# Mutations at the interface between a minibinder and an Asaia FliJ family protein

The target was a flagellar FliJ family protein from Asaia, and the sequence used may represent a single domain of it. The binding site was largely helical, with a hydrophobic patch flanked by charged and polar side chains.

Target sequence: MTRRTRALLTLIKLQETEKNNAAKALLTIRDVEQRALVALQQTENVMVQEREIAQIGRSELDDFRTWFPIGLNAIGQARETHEQARLGVENARVAALHAAVTHKATQDVFQRRAKERNDLMQRRESAELDELARREWGNETFTS

Starting minibinder, 66 residues: MSFKEELIEFLEKQKKYLELLPQEAYDYYVARGDYELGERREKRTEEFVEAVHKKIDEFLEEIRSQ

Folding the sequences together gives this model.
């Protein structure tokens, strides 16, 4: 095994590890984003419920007016948390794609060079067999 | 003023007050020397206010249709 072939195999192994780590990170970050989305939906559902209660009577309206800025703040905080998670997913997606493309590219280089080496060895073997056949014919011509 | 009229008035007042939030977000960060963050927070706050306005408008339509 040549030094260049060994270096490529080492690089492919490193890039495979990087690809797998980026894929695992993406799955984790997608889970965080999904949980942030569910939490946001829950704050919005609370607002829907409070809107319904606010229509019942005077004391419920008074409670709603006191709660409303608190409910809006909760929604705003959940929206920001979800947006930060969404941006994290996009960054992780780009990183995972880049790692997968890089790994594939190095594999393709290795496979192409392995094929070229094998084809060269087969051509050398064929040339040796052709030379042996010519020697048998030439030897027979001169001796005989 | 009827109960429904008070609820409508409260919601319209909240919509108006929410319109102040984007400028307040910008001013907070600009006063601290961070114009780029101020612009980003202003835009994010505008998006939030737009979403809340839409939800408040849906609630107002529900109340008025009763």
């Amino acid at each position: 095994m040549t030094r260049r072939t060994r270096a490529l195999l080492t690089l492919i192994k490193l890039q495979e590890t990087e690809k797998n780590n980026a894929a695992k990170a993406l799955l984790t970050i997608r889970d965080v984003e999904q949980r942030a989305l569910v939490a946001l939906q829950q704050t919005e559902n609370v607002m829907v419920q409070e809107r319904e209660i606010a229509q019942i009577g005077r004391s419920e309206l008074d409670d709603f007016r006191t709660w409303f800025p608190i409910g809006l703040n909760a929604i705003g905080q959940a929206r920001e948390t979800h947006e930060q998670a969404r941006l994290g997913v996009e960054n992780a997606r780009v990183a995972a794609l880049h790692a997968a493309v890089t790994h594939k590219a190095t594999q393709d280089v290795f496979q192409r060079r392995a094929k070229e080496r094998n084809d060269l060895m087969q051509r050398r073997e064929s040339a040796e067999l052709d030379e042996l056949a010519r020697r048998e014919w030439g030897n027979e011509t001169f001796t005989s | 003023m009827s109960f429904k009229e008070e609820l409508i008035e409260f919601l319209e007042k909240q919509k108006k007050y929410l319109e102040l939030l984007p400028q307040e977000a910008y001013d907070y960060y600009v006063a601290r020397g961070d114009y780029e963050l101020g612009e980003r927070r202003e835009k994010r706050t505008e998006e939030f206010v737009e979403a809340v306005h839409k939800k408040i408008d849906e609630f107002l339509e529900e109340i008025r249709s009763q």

All structures and binding outcomes described here were estimated by computation, and none was measured.

In the starting model, helix 1 of the binder lay against target residues L61, F64 and F68. Helix 2 ran along the site from target E80 and E83 at one end to target R51 at the other. Each design was made from the current lead, meaning the best design up to that point, and was compared with it.

## Helix 2 near target R51

The first design carried F59Q, replacing a binder phenylalanine that rested against target R51, Q55 and F64. The variant was predicted to bind less tightly than the starting design, which remained the current lead. It could not be placed reliably on the target, so the contacts of the glutamine were unknown. A flexible polar amide probably substituted poorly for the broad nonpolar face of the ring.

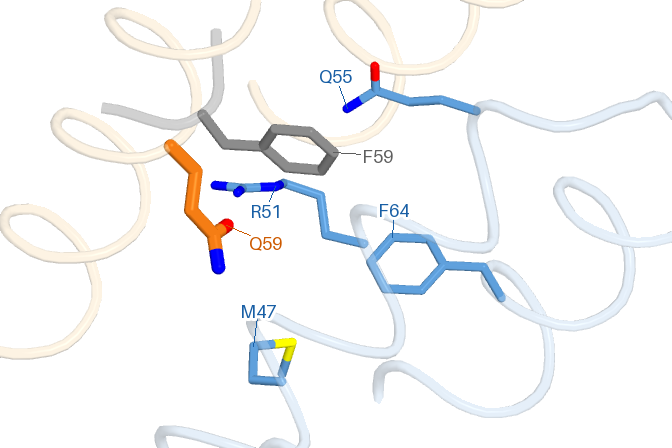
Binder mutation F59Q, with the old side chain in gray, the new one in orange, and target M47, R51, Q55 and F64 in blue. Here and below, any dashes link polar atoms that lie close in one sampled model; a bond that most other predictions lack is treated as absent in the text.

E62D shortened a nearby binder glutamate that formed a salt bridge with target R51. With aspartate swapped in, the design ended up a weaker binder in the prediction and was set aside. Its position on the target was uncertain. Aspartate keeps the negative charge but is shorter by a methylene group, so reach may have mattered as well as charge.

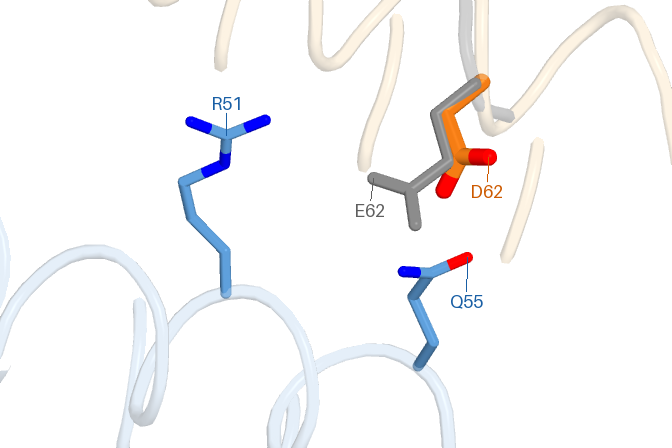
Binder mutation E62D beside target R51 and Q55.

## The middle of the interface

E47W put tryptophan in place of a helix 2 glutamate that only grazed target R79. In sum, the mutation was a large predicted setback, and it was not kept. No dependable bound arrangement emerged, and the marginal original contact did not explain the size of the loss. The bulky indole may have been hard to accommodate, or the acid may have been useful near the target arginine.

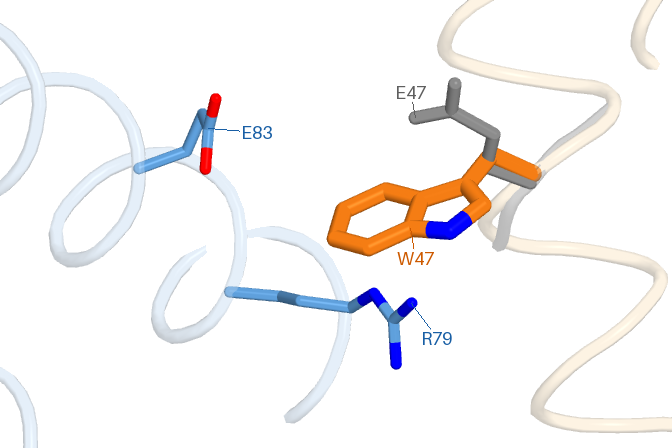
Binder mutation E47W with target R79 and E83.

On helix 1, F10Y added a hydroxyl to a binder ring that nestled among target F64, R65 and F68. Its effect was to lower predicted affinity, so the phenylalanine stayed. The modelled complex was too uncertain to show new contacts. One plausible cost was a hydroxyl drawn out of water into a largely nonpolar setting without a hydrogen-bonding partner.

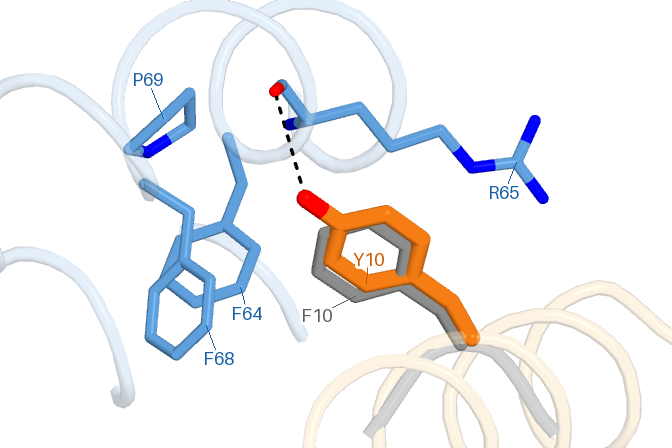
Binder mutation F10Y among target F64, R65, F68 and P69.

## Helix 2 near target R79 to Q84

R40Y exchanged a binder arginine, which had no persistent contact with the target, for tyrosine. The resulting complex was predicted to be far tighter than that of the starting design, and this variant became the current lead. Binder Y40 formed a hydrogen bond with target Q84. Elsewhere, binder F3 gained contact with target R58, and binder R44 came close to the like charge of target R79. The tyrosine may have helped to anchor this end of the helix, although the distant changes suggested that the whole binder had also settled differently.

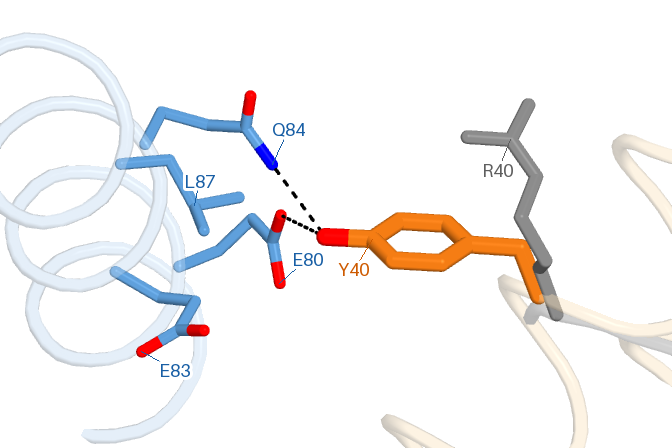
Binder mutation R40Y with target E80, E83, Q84 and L87.

With R40Y carried forward, E47D shortened the binder glutamate that brushed target R79. After this swap, the design was expected to bind about as well as the current lead, which was retained. The aspartate made the same faint contact with target R79. Side-chain length therefore seemed to matter little between the two acids, whereas the earlier tryptophan had both added bulk and removed the charge.

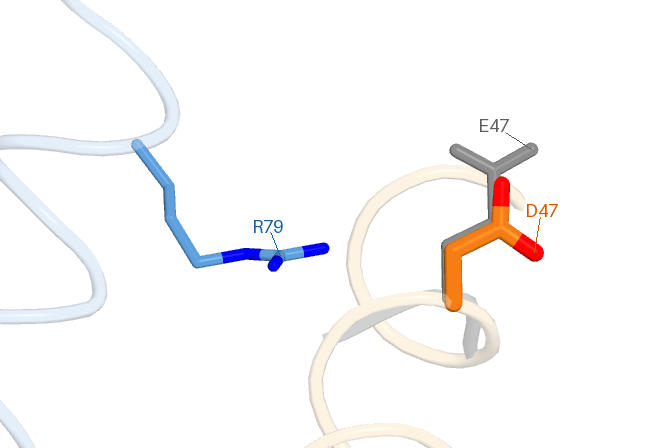
Binder mutation E47D next to target R79.

L37K introduced lysine at a binder position where leucine made no lasting contact with the target. The computed result was a setback, and the mutation was dropped. The lysine did not engage the target either, so direct contacts offered no explanation. The leucine may have supported the binder's own fold.

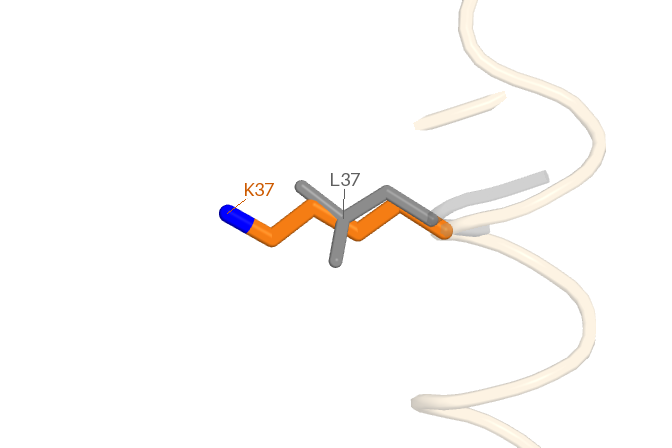
Close-up of binder mutation L37K, with no target residue near enough to be drawn.

R44L replaced a binder arginine that formed a salt bridge with target E80, leaned on E83 and lay near the positive charge of R79. This change sharply lowered predicted affinity and was not adopted. The leucine still touched target E83, but the salt bridge was gone, as was the hydrogen bond from binder Y40 to target Q84. Pairing with the target acid apparently outweighed any repulsion between the neighbouring arginines.

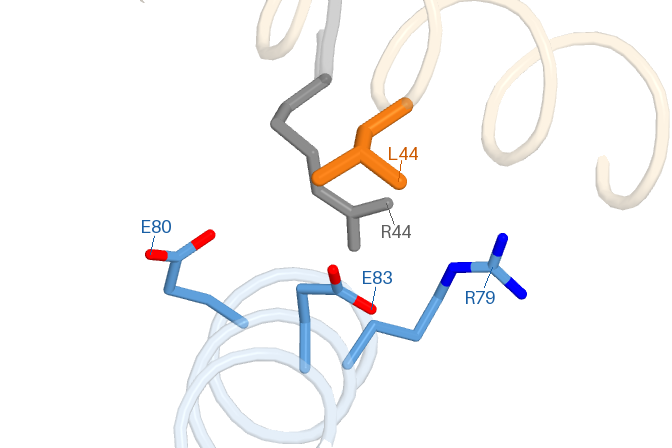
Binder mutation R44L facing target R79, E80 and E83.

## The binder's ends, near target R51 to L61

E62G removed the binder side chain that paired with target R51. The variant was predicted to bind far less tightly than the current lead and was discarded. Glycine held no stable contact with the target, and the distant hydrogen bond between binder Y40 and target Q84 also disappeared. Together with E62D, this pointed to a need for a full-length glutamate, and glycine may additionally have loosened the end of the helix.

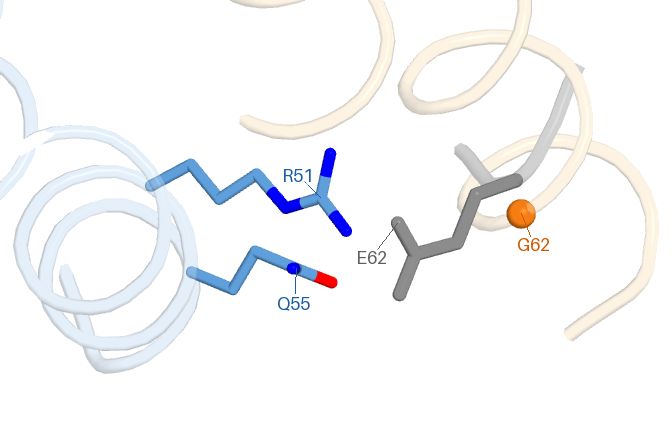
Binder mutation E62G with target R51 and Q55.

Near the start of helix 1, F3K substituted lysine for a binder phenylalanine that lay across target Q55, G57, R58 and L61. With lysine in place, the design came out as a far weaker binder in the prediction, leaving the current lead unchanged. No trustworthy placement was obtained. The mutation probably gave up nonpolar packing against target L61 while bringing a positive charge close to target R58.

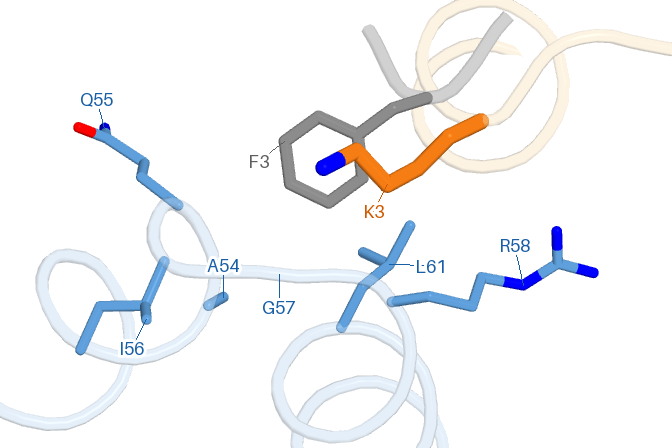
Binder mutation F3K with target A54, Q55, I56, G57, R58 and L61.

## Helix 1 along target L61 to L72

L7P placed proline at a binder position where leucine contacted target L61 and F64. This amounted to a large setback in predicted binding, and the leucine was kept. The variant's contacts could not be assigned with confidence. Proline lacks the backbone amide hydrogen used in helical hydrogen bonds, so it probably distorted helix 1 as well as reducing its hydrophobic surface.

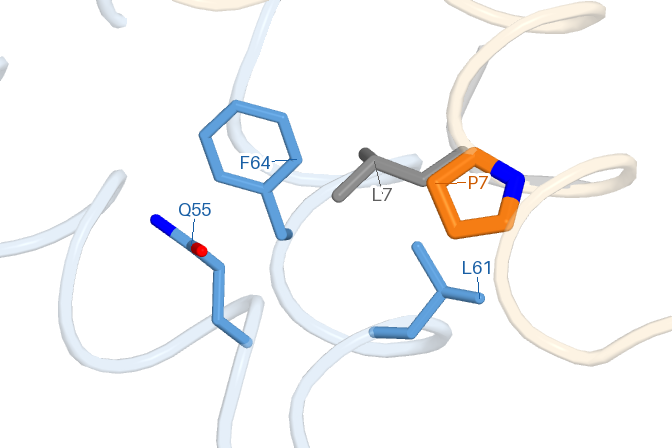
Binder mutation L7P, laid onto the earlier design's pose, with target Q55, L61 and F64.

Further along the same helix, L18D converted a binder leucine that touched target L72 into aspartate. The mutation greatly reduced computed affinity and was not carried forward. The bound arrangement was again unresolved. A charged group beside a target leucine would be costly to shield from water, and aspartate also favors helices less than leucine does, so either effect could have contributed.

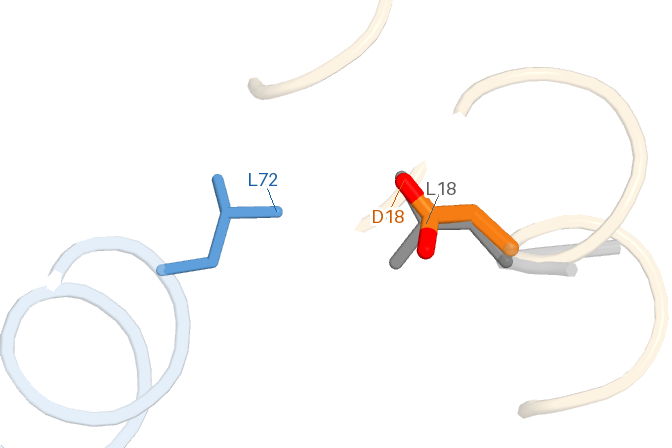
Binder mutation L18D beside target L72.

## The target's acidic and aromatic patches

R44Q put a neutral polar side chain in place of the binder arginine that bridged to target E80, touched E83 and sat near R79. The modelled complex was far weaker than that of the current lead, so the arginine remained. Glutamine made only glancing contact with target E80. Since leucine had also fared badly here, the position appeared to need a long, positively charged side chain, for which polarity alone was no substitute.

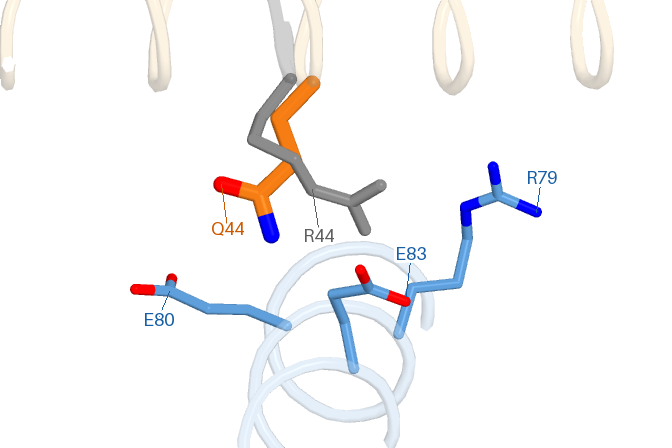
Binder mutation R44Q with target R79, E80 and E83.

L11I replaced a helix 1 leucine, which sat against target F68, with its isomer. Swapping in isoleucine left a far weaker predicted binder, and the design was set aside. It had no well-defined position on the target, so the cause could only be inferred. Isoleucine branches closer to the backbone, which may have disturbed a close fit against the target ring or between the binder's helices.

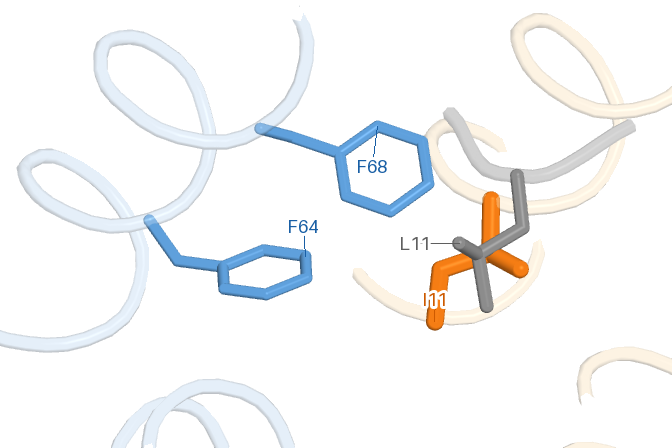
Binder mutation L11I near target F64 and F68.

## Packing around target M47 to L61

F3L put a smaller, aliphatic side chain in place of the binder ring that covered target Q55, G57, R58 and L61. The predicted outcome was an improvement, and the design carrying both R40Y and F3L became the current lead.

Binder L3 kept the contacts with target G57, R58 and L61, but not with Q55. Binder L7 now reached target A54 and Q55, and binder L11 reached target F64. Meanwhile, binder L18 lost contact with target L72, and binder F59 with target Q55. Leucine may have let the start of helix 1 sit closer while preserving the nonpolar character that lysine had lacked. The tolerated loss at binder L18 also suggested that L18D had suffered from more than a missing contact.

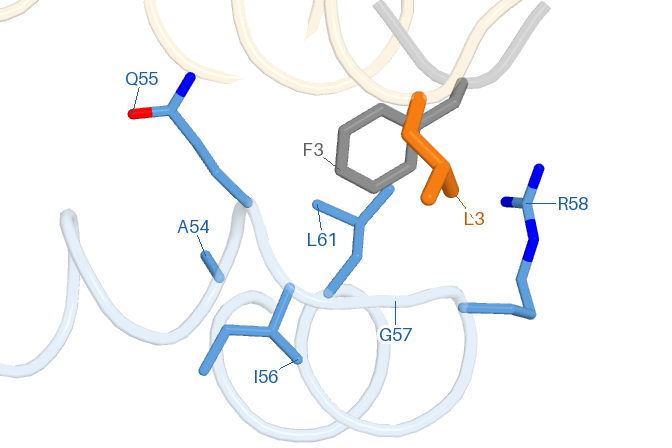
Binder mutation F3L among target A54, Q55, I56, G57, R58 and L61.

F59D introduced an acid in place of the binder phenylalanine that, in the current lead, rested on target M47, V48 and R51. It lowered predicted affinity by a wide margin and was not kept. The aspartate formed a salt bridge with target R51, but the packing against M47 and V48 vanished. Binder L7 also lost contact with target A54, and binder Q66 lost its hydrogen bond to target Q55. As with F59Q, the likely cost was the loss of nonpolar surface, which even a new charge pair did not repay.

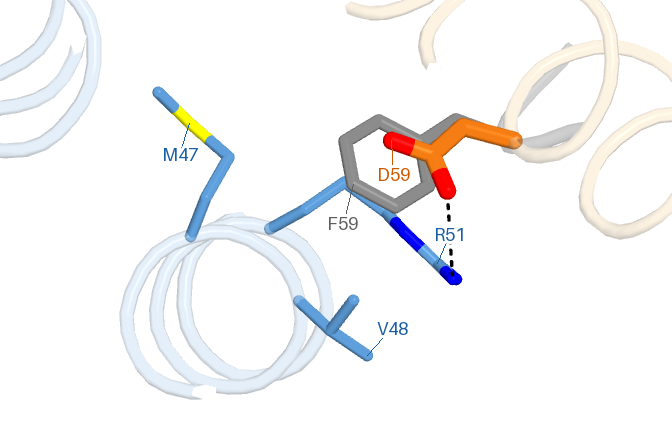
Binder mutation F59D with target M47, V48 and R51.

## Packing around target F68 to R79

F48L reduced the size of a helix 2 side chain that spanned target L72, I75, G76 and R79. The variant was expected to bind far less tightly than the current lead and was discarded. Leucine retained only the contact with target G76. Binder L7 and L11 lost their contacts with target A54 and F64, respectively, and binder R44 no longer lay near target R79. Glycine leaves a shallow hollow on a helix surface, and the phenyl ring probably filled the one at target G76 while reaching neighbours that leucine could not.

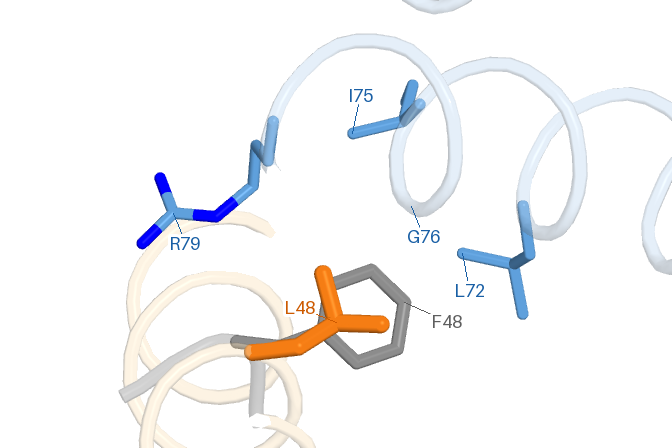
Binder mutation F48L facing target L72, I75, G76 and R79.

Q14V exchanged a helix 1 glutamine that lay against target F68 for valine. On balance, this was a predicted setback, and the glutamine was retained. Valine still touched target F68, but binder L7 lost contact with target A54 and Q55, and binder L11 with target F64. The short, branched side chain may have shifted helix 1, undoing the packing that had appeared with F3L.

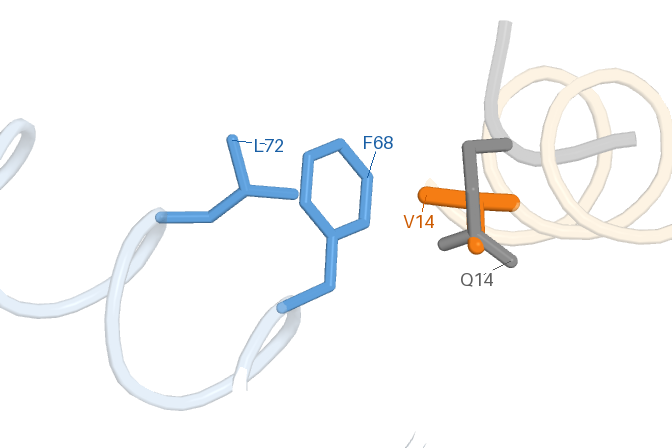
Binder mutation Q14V with target F68 and L72.

## The resulting design

The best design overall carried F3L and R40Y. It was predicted to bind far better than the starting design, and its interface was modelled with confidence.

Final sequence: MSLKEELIEFLEKQKKYLELLPQEAYDYYVARGDYELGEYREKRTEEFVEAVHKKIDEFLEEIRSQ

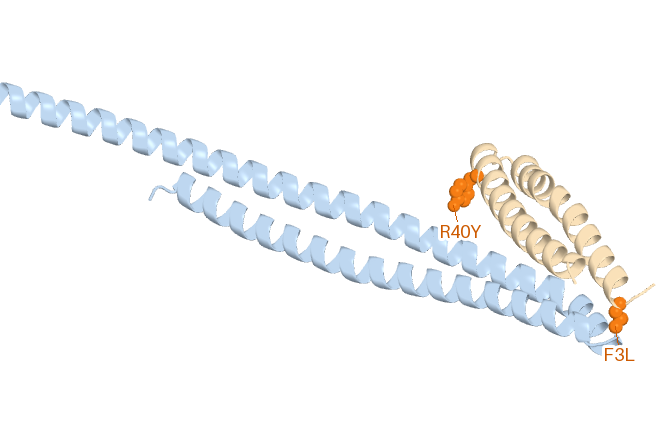
The whole final complex, with the target in pale blue, the binder in pale orange, and the side chains changed by F3L and R40Y as orange spheres.

## What the target favors in a binder

The predictions favored a closely fitted hydrophobic face. On helix 1, binder L3, L7, F10 and L11 covered the target surface from A54 to F68, with binder Q14 also against F68. On helix 2, binder F48 lay over target G76, binder V52 met target L72, and binder F59 rested on target M47, V48 and R51. The preferred shape depended on position: leucine outperformed phenylalanine at binder position 3, whereas phenylalanine was preferred over each alternative tried at 10, 48 and 59.

Around that face, the predictions favored long, complementary charged side chains, notably binder R44 against target E80 and E83, and binder E62 against target R51. Binder E6 paired with target R58 and R65, and binder R41 with target E80, although neither position was varied. Tyrosine at binder position 40 brought the largest predicted gain. Its hydrogen bond to target Q84 was not among the final model's steady contacts, however, so that bond may not fully account for the benefit.

The predictions argued against polar or charged replacements on the hydrophobic face, against shortening or neutralizing the tested salt-bridge partners, and against tryptophan at binder position 47 or lysine at 37. They also disfavored proline at 7, glycine at 62, and branching near the backbone at 11 and 14, consistent with a target that is best matched by regular helices and precisely fitted side chains.